# Fitting an antibody to an anti-sigma factor antagonist

How can a binder grip a surface where exposed hydrocarbon lies among charged and polar side chains? It has to cover the nonpolar parts without stranding a charge or hydrogen-bonding group. The site here, mostly helix and loop, belongs to an anti-sigma factor antagonist from Spirochaetota, and the binder is an antibody Fv.

Target sequence: MKYVLEEGKGSVTIKIEEELLNTQNSEELKTILNELYIKGNRQIEMDLSRVKATNSSGIGKILFFYKKLSEEGGSLKIKAISKDLKETFKLLRLDKLFNL

Starting design: VH: DVQLQESGPSLVKPSQTLSLTCSVTGDSISSNAWSWIRKFPGNRLEYMGFVSGNGKIFYNPSLKSRISITRDTSKNQYYLDLNSVTTEDTATYYCANQSGDYWGQGTLVTVSA VL: DIVLTQSPATLSVTPGNSVSLSCRASQSIDKLLHWYQQKSHESPRLLIKYASTLLSGIPSRFSGSGSGTDFTLSINSVETEDFGMYFCQQRLTRNLTFGGGTKLEIK

Folding the sequences together gives this model.
Amino acid sequence: MKYVLEEGKGSVTIKIEEELLNTQNSEELKTILNELYIKGNRQIEMDLSRVKATNSSGIGKILFFYKKLSEEGGSLKIKAISKDLKETFKLLRLDKLFNL
Amino acid sequence: DVQLQESGPSLVKPSQTLSLTCSVTGDSISSNAWSWIRKFPGNRLEYMGFVSGNGKIFYNPSLKSRISITRDTSKNQYYLDLNSVTTEDTATYYCANQSGDYWGQGTLVTVSA
Amino acid sequence: DIVLTQSPATLSVTPGNSVSLSCRASQSIDKLLHWYQQKSHESPRLLIKYASTLLSGIPSRFSGSGSGTDFTLSINSVETEDFGMYFCQQRLTRNLTFGGGTKLEIK
């Protein structure tokens, strides 16, 4: 999976450089997010601006880490999102969860 | 070709502090996370904790009151201090990167009067 | 804390035969499990990342499988160099706990 990490003040941003978040690269995303988590990051931001589509696996991984970080007083935020993916989130009623 | 090497005393008296150094070559310690692990007699491994390149730390709760893991980026070294040792702290101590691909050779530390 | 239970504690095998080593987690860890080998007087060696990803330079006779709570390390046609300790390690939490180990020894 192509991605870029940017370390900010008290947070880390992962930018997904893929147009499709499919089952295979969703597993890679889970691994990357987990490695950030075990290094002690609790404020994680996602830039999904290049992601045009995803499936239930991709949504599931994002929700898993949203819940995991929230339970420990951290956050998983969506910093940027494509128009098409935002519509998918609205249809799934996830837009309020991520303040979209 | 990252290499890690433990150094420090092989014998420590009970109630004293066990202090070890890990020297890292082939990578900057500021760019990764670095762990201490120990192996007891009887082949049990215990994860002790880590220090990250940006100073984040974690200590195993079983050791939290006694353990300190620190770093010196100018020397490219990180350190273990374990306070108030007993004979139950006798083990082989390893430094390793957190991903687990690079390990030191290990150093046996015996706690004995 | 997450407990990893490895079984059997000791496994005796004649070289050339195949074996499977078990690691069971006390809660689901998805595929966030590493396998290590440790031979006598050596440091641990990472064999498999994330349940099934074989590291470069590890012989193809090693493989891993499983997800959730039940994990298996398989060695096809055990060679004399394979004898030693095998440990699983979970990577779901910052306390990267290890299993108790399985000793693979010659029968």

All structures and binding outcomes here are computed, and none has been measured. Antibody residues are marked VH or VL and numbered sequentially along each chain; unmarked residues belong to the target. Each mutant is built on and compared with the working design, the best so far.

## Valine in place of VH Ile29, leucine in place of VH Gln98

Q: What comes of these substitutions in CDR-H1 and CDR-H3?

A: The mutant ranks about the same and is not kept. VH Leu98 rests against Ile38 and Lys39 as glutamine does, but cannot hydrogen-bond to the Ile38 backbone. Nonpolar packing may offset that loss. VH position 29 makes no steady target contact either way.

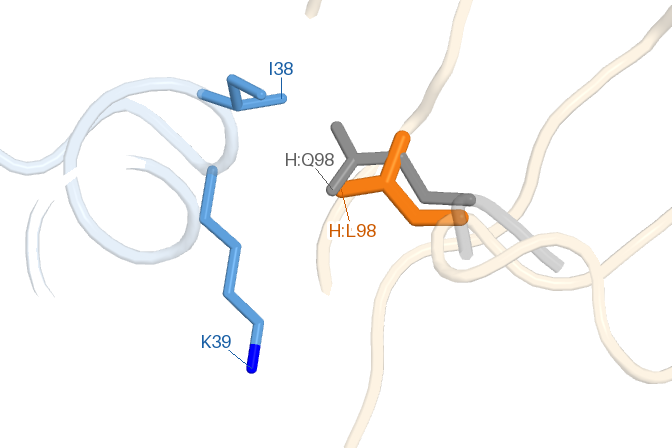
Leucine in place of VH Gln98 beside Ile38 and Lys39, with the old side chain gray, the new one orange and target residues blue. In every panel, a dashed line is a polar contact in that particular model; the text goes by what most predictions agree on, which may be fewer bonds.

## Serine in place of VL Tyr50, valine in place of VL Leu92

Q: Do smaller side chains in CDR-L2 and CDR-L3 matter?

A: The predicted effect is neutral, and the working design stands. VL Tyr50 lies against Thr31 and Glu35, hydrogen-bonding to the latter, whereas serine only grazes Thr31. VL Val92 brushes Asn34, Tyr37, Ile38 and Lys68 without leucine's backbone hydrogen bond to Lys68. The contacts do not explain why these losses cost so little.

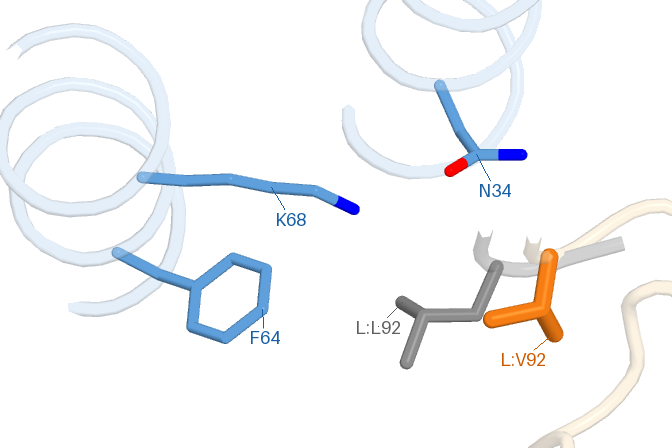
Valine in place of VL Leu92, with Asn34, Phe64 and Lys68.

## Arginine in place of VH Lys56, asparagine in place of VL Leu96

Q: How does this CDR-H2 and CDR-L3 mutant fare?

A: It ranks far worse and is dropped. In the working design, VH Lys56 lies against Gly40 and VL Leu96 skims Ile38. The mutant cannot be placed reliably, so its contacts are unknown. Arginine keeps the charge, while asparagine makes a nonpolar position polar, but either could be responsible.

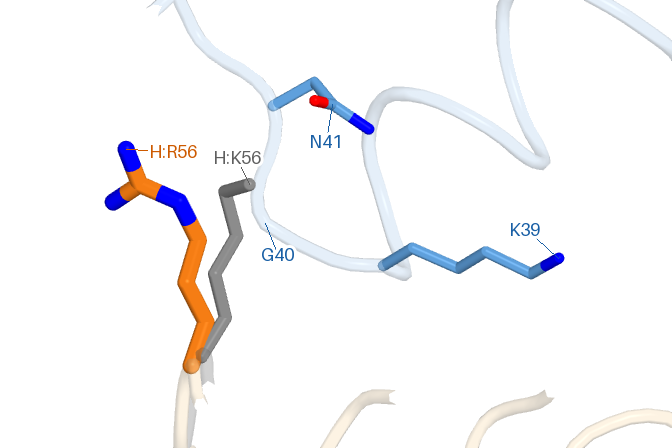
Arginine in place of VH Lys56, overlaid on the earlier pose near Lys39, Gly40 and Asn41.

## Glutamate in place of VH Phe50, asparagine in place of VL Tyr50

Q: What happens when both CDR2 loops trade a ring for a polar group?

A: The modelled interface deteriorates, and the pair is discarded. No dependable pose emerges. VH Phe50 normally covers Ile38 and Lys39, and VL Tyr50 meets Thr31 and Glu35. Since serine was tolerated at VL position 50, suspicion falls more on the charged replacement for VH Phe50, though this is unproven.

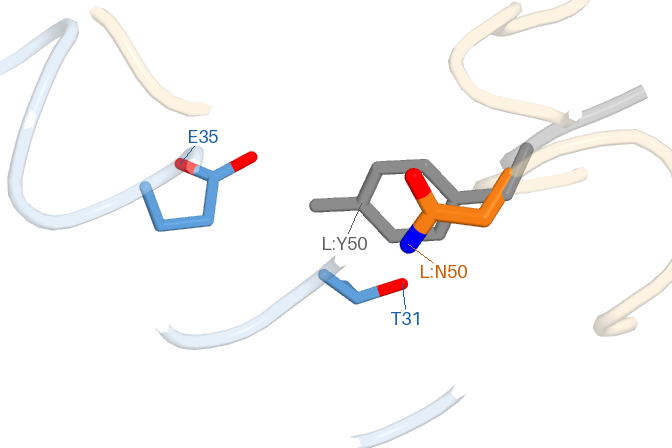
Asparagine in place of VL Tyr50, with Thr31 and Glu35.

## Leucine in place of VL Arg94, arginine in place of VL Asn95

Q: What follows from moving an arginine one step along CDR-L3?

A: The mutant is predicted to bind far more tightly and becomes the working design. VL Arg94 touches Ile38 but holds a positive charge near Arg42. Leucine packs against both Tyr37 and Ile38, and probably relieves that repulsion. VL position 95 has no steady contact before or after, although an indirect contribution remains possible.

Elsewhere, VH Ala33 now meets Lys39, VH Lys56 hydrogen-bonds to Asn41, and VH Ser99 to Glu35, while VH Phe50 leaves Ile38.

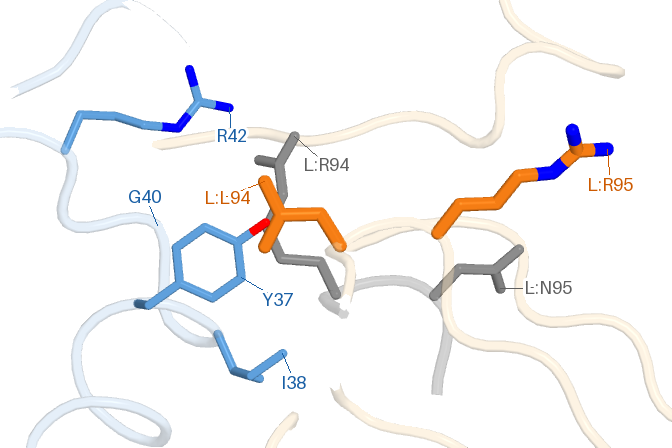
Leucine in place of VL Arg94 and arginine in place of VL Asn95, with Tyr37, Ile38, Gly40 and Arg42.

## Tryptophan in place of both VH Phe50 and VL Leu32

Q: How does the interface respond to larger side chains in CDR-H2 and CDR-L1?

A: It deteriorates sharply in the model, so neither stays. VH Trp50 covers Lys39 and Gly40 just as phenylalanine does. VL Trp32 extends leucine's Asn34 contact to Lys30 and Thr31, hydrogen-bonding to Thr31.

However, VL Asp30 loses its packing against Lys30 and approaches the like-charged Glu27, VH Gln98 stops packing against Ile38, and the VH Ser99 bond to Glu35 breaks. The added bulk may displace useful neighbours.

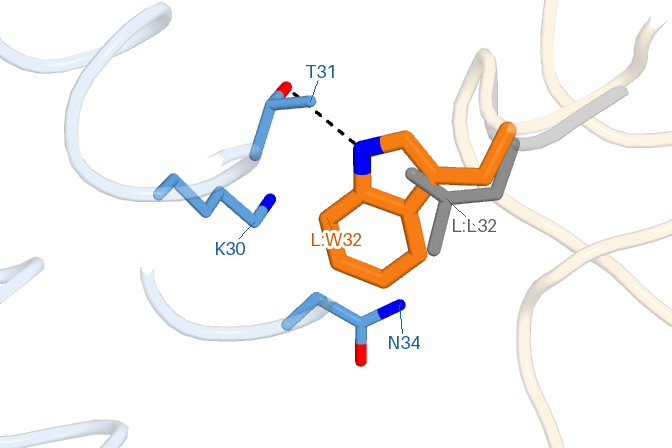
Tryptophan in place of VL Leu32 near Lys30, Thr31 and Asn34, with the old binder overlaid on the new pose.

## Glycine in place of VH Lys56, tyrosine in place of VL Leu96

Q: What if CDR-H2 loses a side chain while CDR-L3 gains a ring?

A: The predicted effect is strongly negative, and the mutant, which has no trustworthy pose, is set aside. Glycine removes the side chain that touches Gly40 and hydrogen-bonds to Asn41. VL Leu96 only skims Ile38, but might support the loop. Both mutants altering it also alter VH Lys56, so the causes remain entangled.

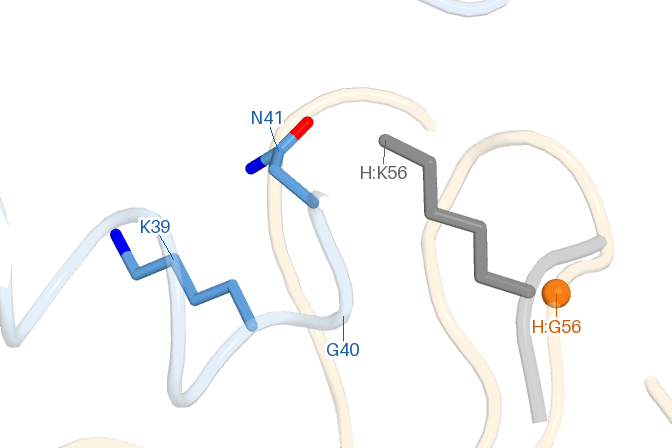
Glycine in place of VH Lys56, overlaid on the earlier pose near Lys39, Gly40 and Asn41.

## Tyrosine in place of VH Lys56, phenylalanine in place of VL Leu32

Q: Where does this aromatic pair in CDR-H2 and CDR-L1 rank?

A: It ranks better, and both substitutions are carried forward. VH Tyr56 gives up lysine's hydrogen bond to Asn41 but lies against Arg42 as well as Gly40; an uncharged ring plausibly suits that positive neighbour. VL Phe32 keeps the Asn34 contact and adds Lys30 and Phe64. VL Tyr50 stops packing against Glu35. Either ring, or both, may supply the gain.

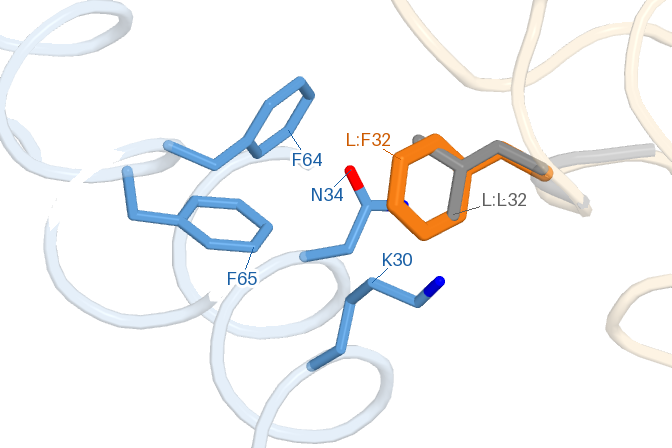
Phenylalanine in place of VL Leu32, with Lys30, Asn34, Phe64 and Phe65.

## Glutamate in place of VH Tyr56, isoleucine in place of VL Thr93

Q: What do an acid in CDR-H2 and a hydrocarbon in CDR-L3 bring?

A: Predicted binding weakens, so the working design is unchanged. VH Glu56 only grazes Gly40 and forms no salt bridge to replace tyrosine's packing against Arg42. VL position 93 remains marginal, brushing Tyr37 and Lys68 instead of Tyr37 and Ile38.

Hydrogen bonds appear from VL Lys31 to Thr31 and from the VL Leu94 backbone to Tyr37. They apparently cannot offset the lost packing, which includes VL Asp30 against Lys30 and VL Tyr50 against Asn34.

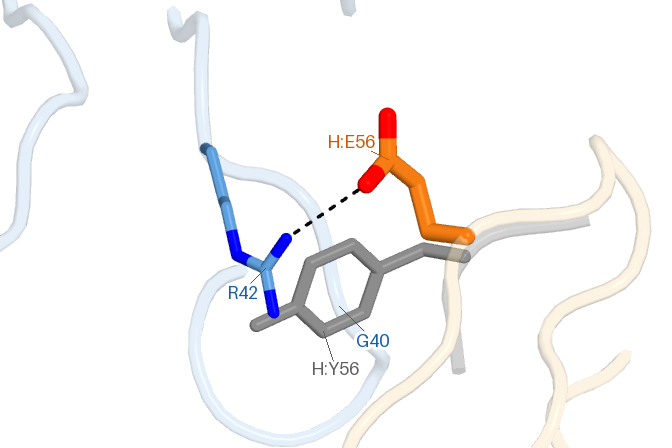
Glutamate in place of VH Tyr56, with Gly40 and Arg42.

## Valine in place of VH Ile29, serine in place of VH Gly53

Q: What is the effect of these modest changes in CDR-H1 and CDR-H2?

A: The modelled interface improves, and this becomes the working design. VH Ser53 lightly touches Glu7, where glycine makes no steady contact, and VH position 29 still has no target partner. Contacts hardly explain the gain; a shift in the loops' preferred shape is one possibility.

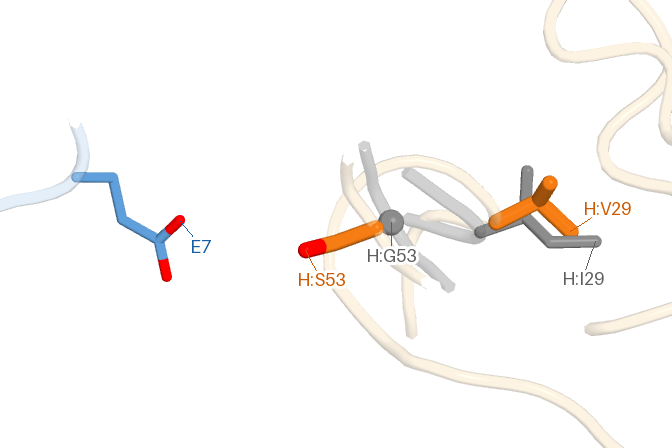
Serine in place of VH Gly53 and valine in place of VH Ile29, with Glu7.

## Isoleucine in place of VH Phe50, phenylalanine in place of VL Leu94

Q: What if CDR-H2 gives up a ring and CDR-L3 takes one?

A: The mutant ranks far worse and is not adopted. VH Ile50 keeps Lys39 but loses Gly40. VL Phe94 reaches beyond Tyr37 and Ile38 to Gly40 and Arg42, and its backbone hydrogen-bonds to Tyr37. Yet the pose shifts, parting VH Tyr56 from Arg42, VH Ser99 from Glu35 and VL Phe32 from Phe64. Local gains seem to come at the expense of overall fit.

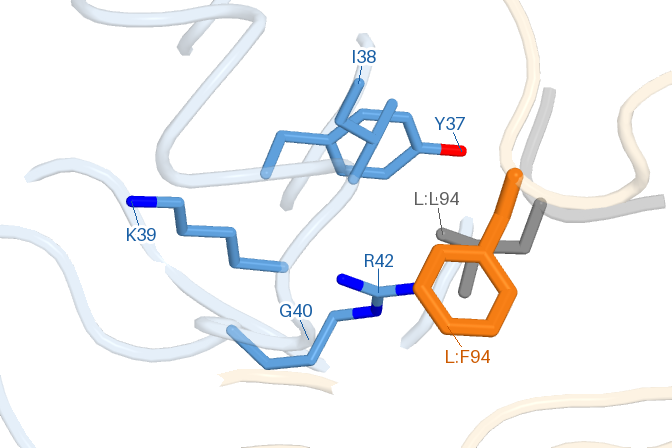
Phenylalanine in place of VL Leu94, with Tyr37, Ile38, Lys39, Gly40 and Arg42.

## Serine in place of VL Arg91, glycine in place of VL Leu94

Q: How does trimming CDR-L3 turn out?

A: Binding is predicted to be much weaker, and the mutant is rejected. VL Ser91 preserves arginine's backbone hydrogen bond to Asn34 and its Ile38 contact. VL Gly94 hydrogen-bonds to Tyr37 through its backbone but has no side chain to cover Tyr37 and Ile38, a likely cost. The VH Ser99 bond to Glu35 also disappears.

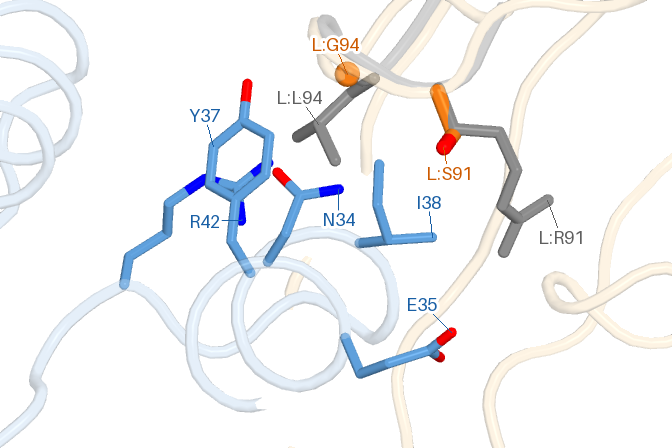
Serine in place of VL Arg91 and glycine in place of VL Leu94, with Asn34, Glu35, Tyr37, Ile38 and Arg42.

## Aspartate in place of VH Ser52, proline in place of VL Leu94

Q: What results from a charge in CDR-H2 and a backbone constraint in CDR-L3?

A: The predicted effect is strongly negative, and neither is retained. Locally little changes: VH Asp52 skims Lys39 and Gly40 like serine, and VL Pro94 still meets Tyr37 and Ile38.

Farther off, VH Ser53 hydrogen-bonds to Glu7, and Glu35 gains packing from VL Tyr50 and a salt bridge with VL Arg91. But VH Ala33 lets go of Lys39, VH Tyr56 of Arg42 and VH Ser99 of Glu35, suggesting that VH sits less well.

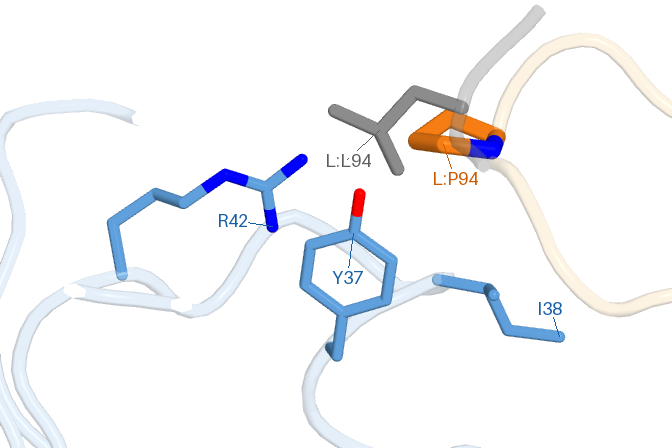
Proline in place of VL Leu94, with Tyr37, Ile38 and Arg42.

## Aspartate in place of VH Tyr56, asparagine in place of VH Ser99

Q: How do these polar substitutions in CDR-H2 and CDR-H3 compare?

A: They rank worse and are left behind. VH Asp56 makes no steady contact, giving up Gly40 and Arg42. VH Asn99 grazes Lys39 instead of hydrogen-bonding to Glu35. VL Phe32 loses Phe64, and VL Tyr50 shifts its packing from Asn34 to Glu35. As with glutamate, a nearby arginine does not guarantee an acid a partner.

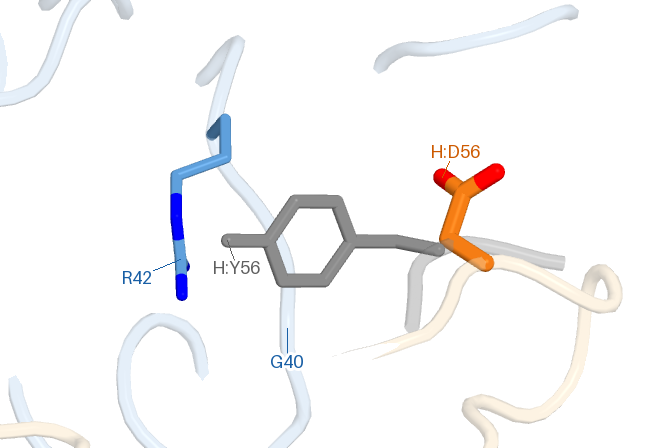
Aspartate in place of VH Tyr56, with Gly40 and Arg42.

## Histidine in place of VL Tyr50, tryptophan in place of VL Leu94

Q: What do these rings in CDR-L2 and CDR-L3 do?

A: The modelled interface deteriorates, and the working design stays. VL His50 keeps tyrosine's Thr31 contact and Glu35 hydrogen bond but loses Asn34. VL Trp94 adds Gly40 and Arg42 to leucine's contacts and hydrogen-bonds to the Tyr37 backbone.

Meanwhile VH Tyr56 loses Gly40, VH Ser99 loses Glu35, VL Phe32 loses Phe64, and VL Asp30 nears Glu27. Like phenylalanine, tryptophan here may intrude on the surface VH Tyr56 uses.

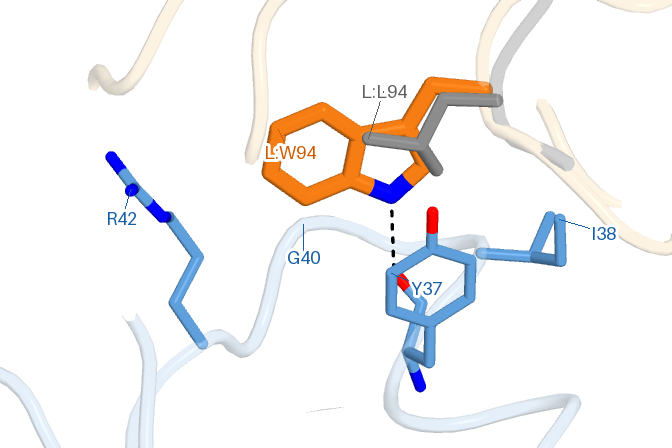
Tryptophan in place of VL Leu94, with Tyr37, Ile38, Gly40 and Arg42.

## Glycine in place of both VH Ala33 and VH Phe50

Q: What happens without these CDR-H1 and CDR-H2 side chains?

A: The mutant is predicted to bind far more weakly and is discarded. Alanine touches Lys39 and phenylalanine covers Lys39 and Gly40, while neither glycine holds a steady contact, probably leaving a gap. VL Tyr50 also stops packing against Asn34, though the VL Leu94 backbone gains a hydrogen bond to Tyr37.

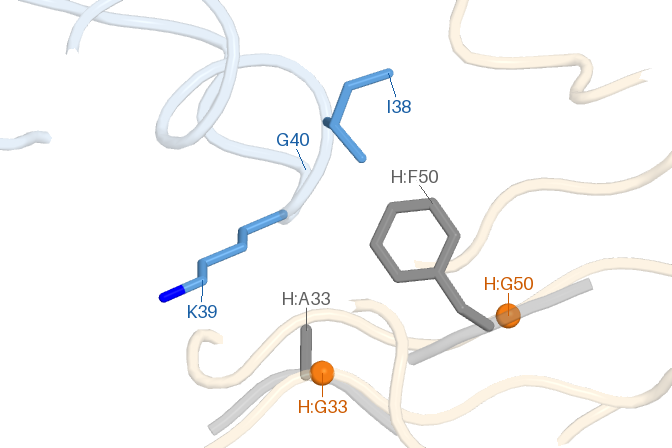
Glycine in place of VH Phe50 and VH Ala33, with Ile38, Lys39 and Gly40.

## The resulting design

The best design carries VH Val29, Ser53 and Tyr56 with VL Phe32, Leu94 and Arg95. It ranks far better than the start, and its interface is predicted with confidence.

Final design: VH: DVQLQESGPSLVKPSQTLSLTCSVTGDSVSSNAWSWIRKFPGNRLEYMGFVSSNGYIFYNPSLKSRISITRDTSKNQYYLDLNSVTTEDTATYYCANQSGDYWGQGTLVTVSA VL: DIVLTQSPATLSVTPGNSVSLSCRASQSIDKFLHWYQQKSHESPRLLIKYASTLLSGIPSRFSGSGSGTDFTLSINSVETEDFGMYFCQQRLTLRLTFGGGTKLEIK

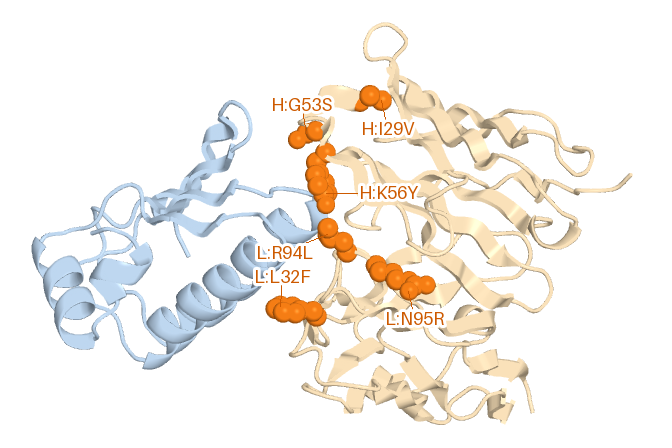
The final complex, with the target pale blue, the binder pale orange and side chains that differ from the start as orange spheres.

## What this target wants

Because substitutions came in pairs, single-position preferences are inferences. The predictions favor a medium-sized aliphatic side chain at VL position 94, covering Tyr37 and Ile38 without a positive charge near Arg42. They favor single aromatic rings at VH Phe50 over Lys39 and Gly40, VH Tyr56 against Gly40 and Arg42, and VL Phe32 against Lys30, Asn34 and Phe64, with VH Ala33 also touching Lys39.

Polar partners complete the modelled interface: VH Ser99 with Glu35, VL Asp30 with Lys30, and the backbones of VL Arg91 and VL Leu92 with Asn34 and Lys68. VH Gln98 hydrogen-bonds to the Ile38 backbone and VL Tyr50 to Asn34 and Glu35, although both tolerated replacement early on.

The predictions disfavor mutants with acids at VH position 56, replacements for VH Phe50 or VL Leu96, tryptophan at VL position 32, and aromatics, glycine or proline at VL position 94. Above all, they favor side chains that fill their own patch while leaving neighbouring contacts intact.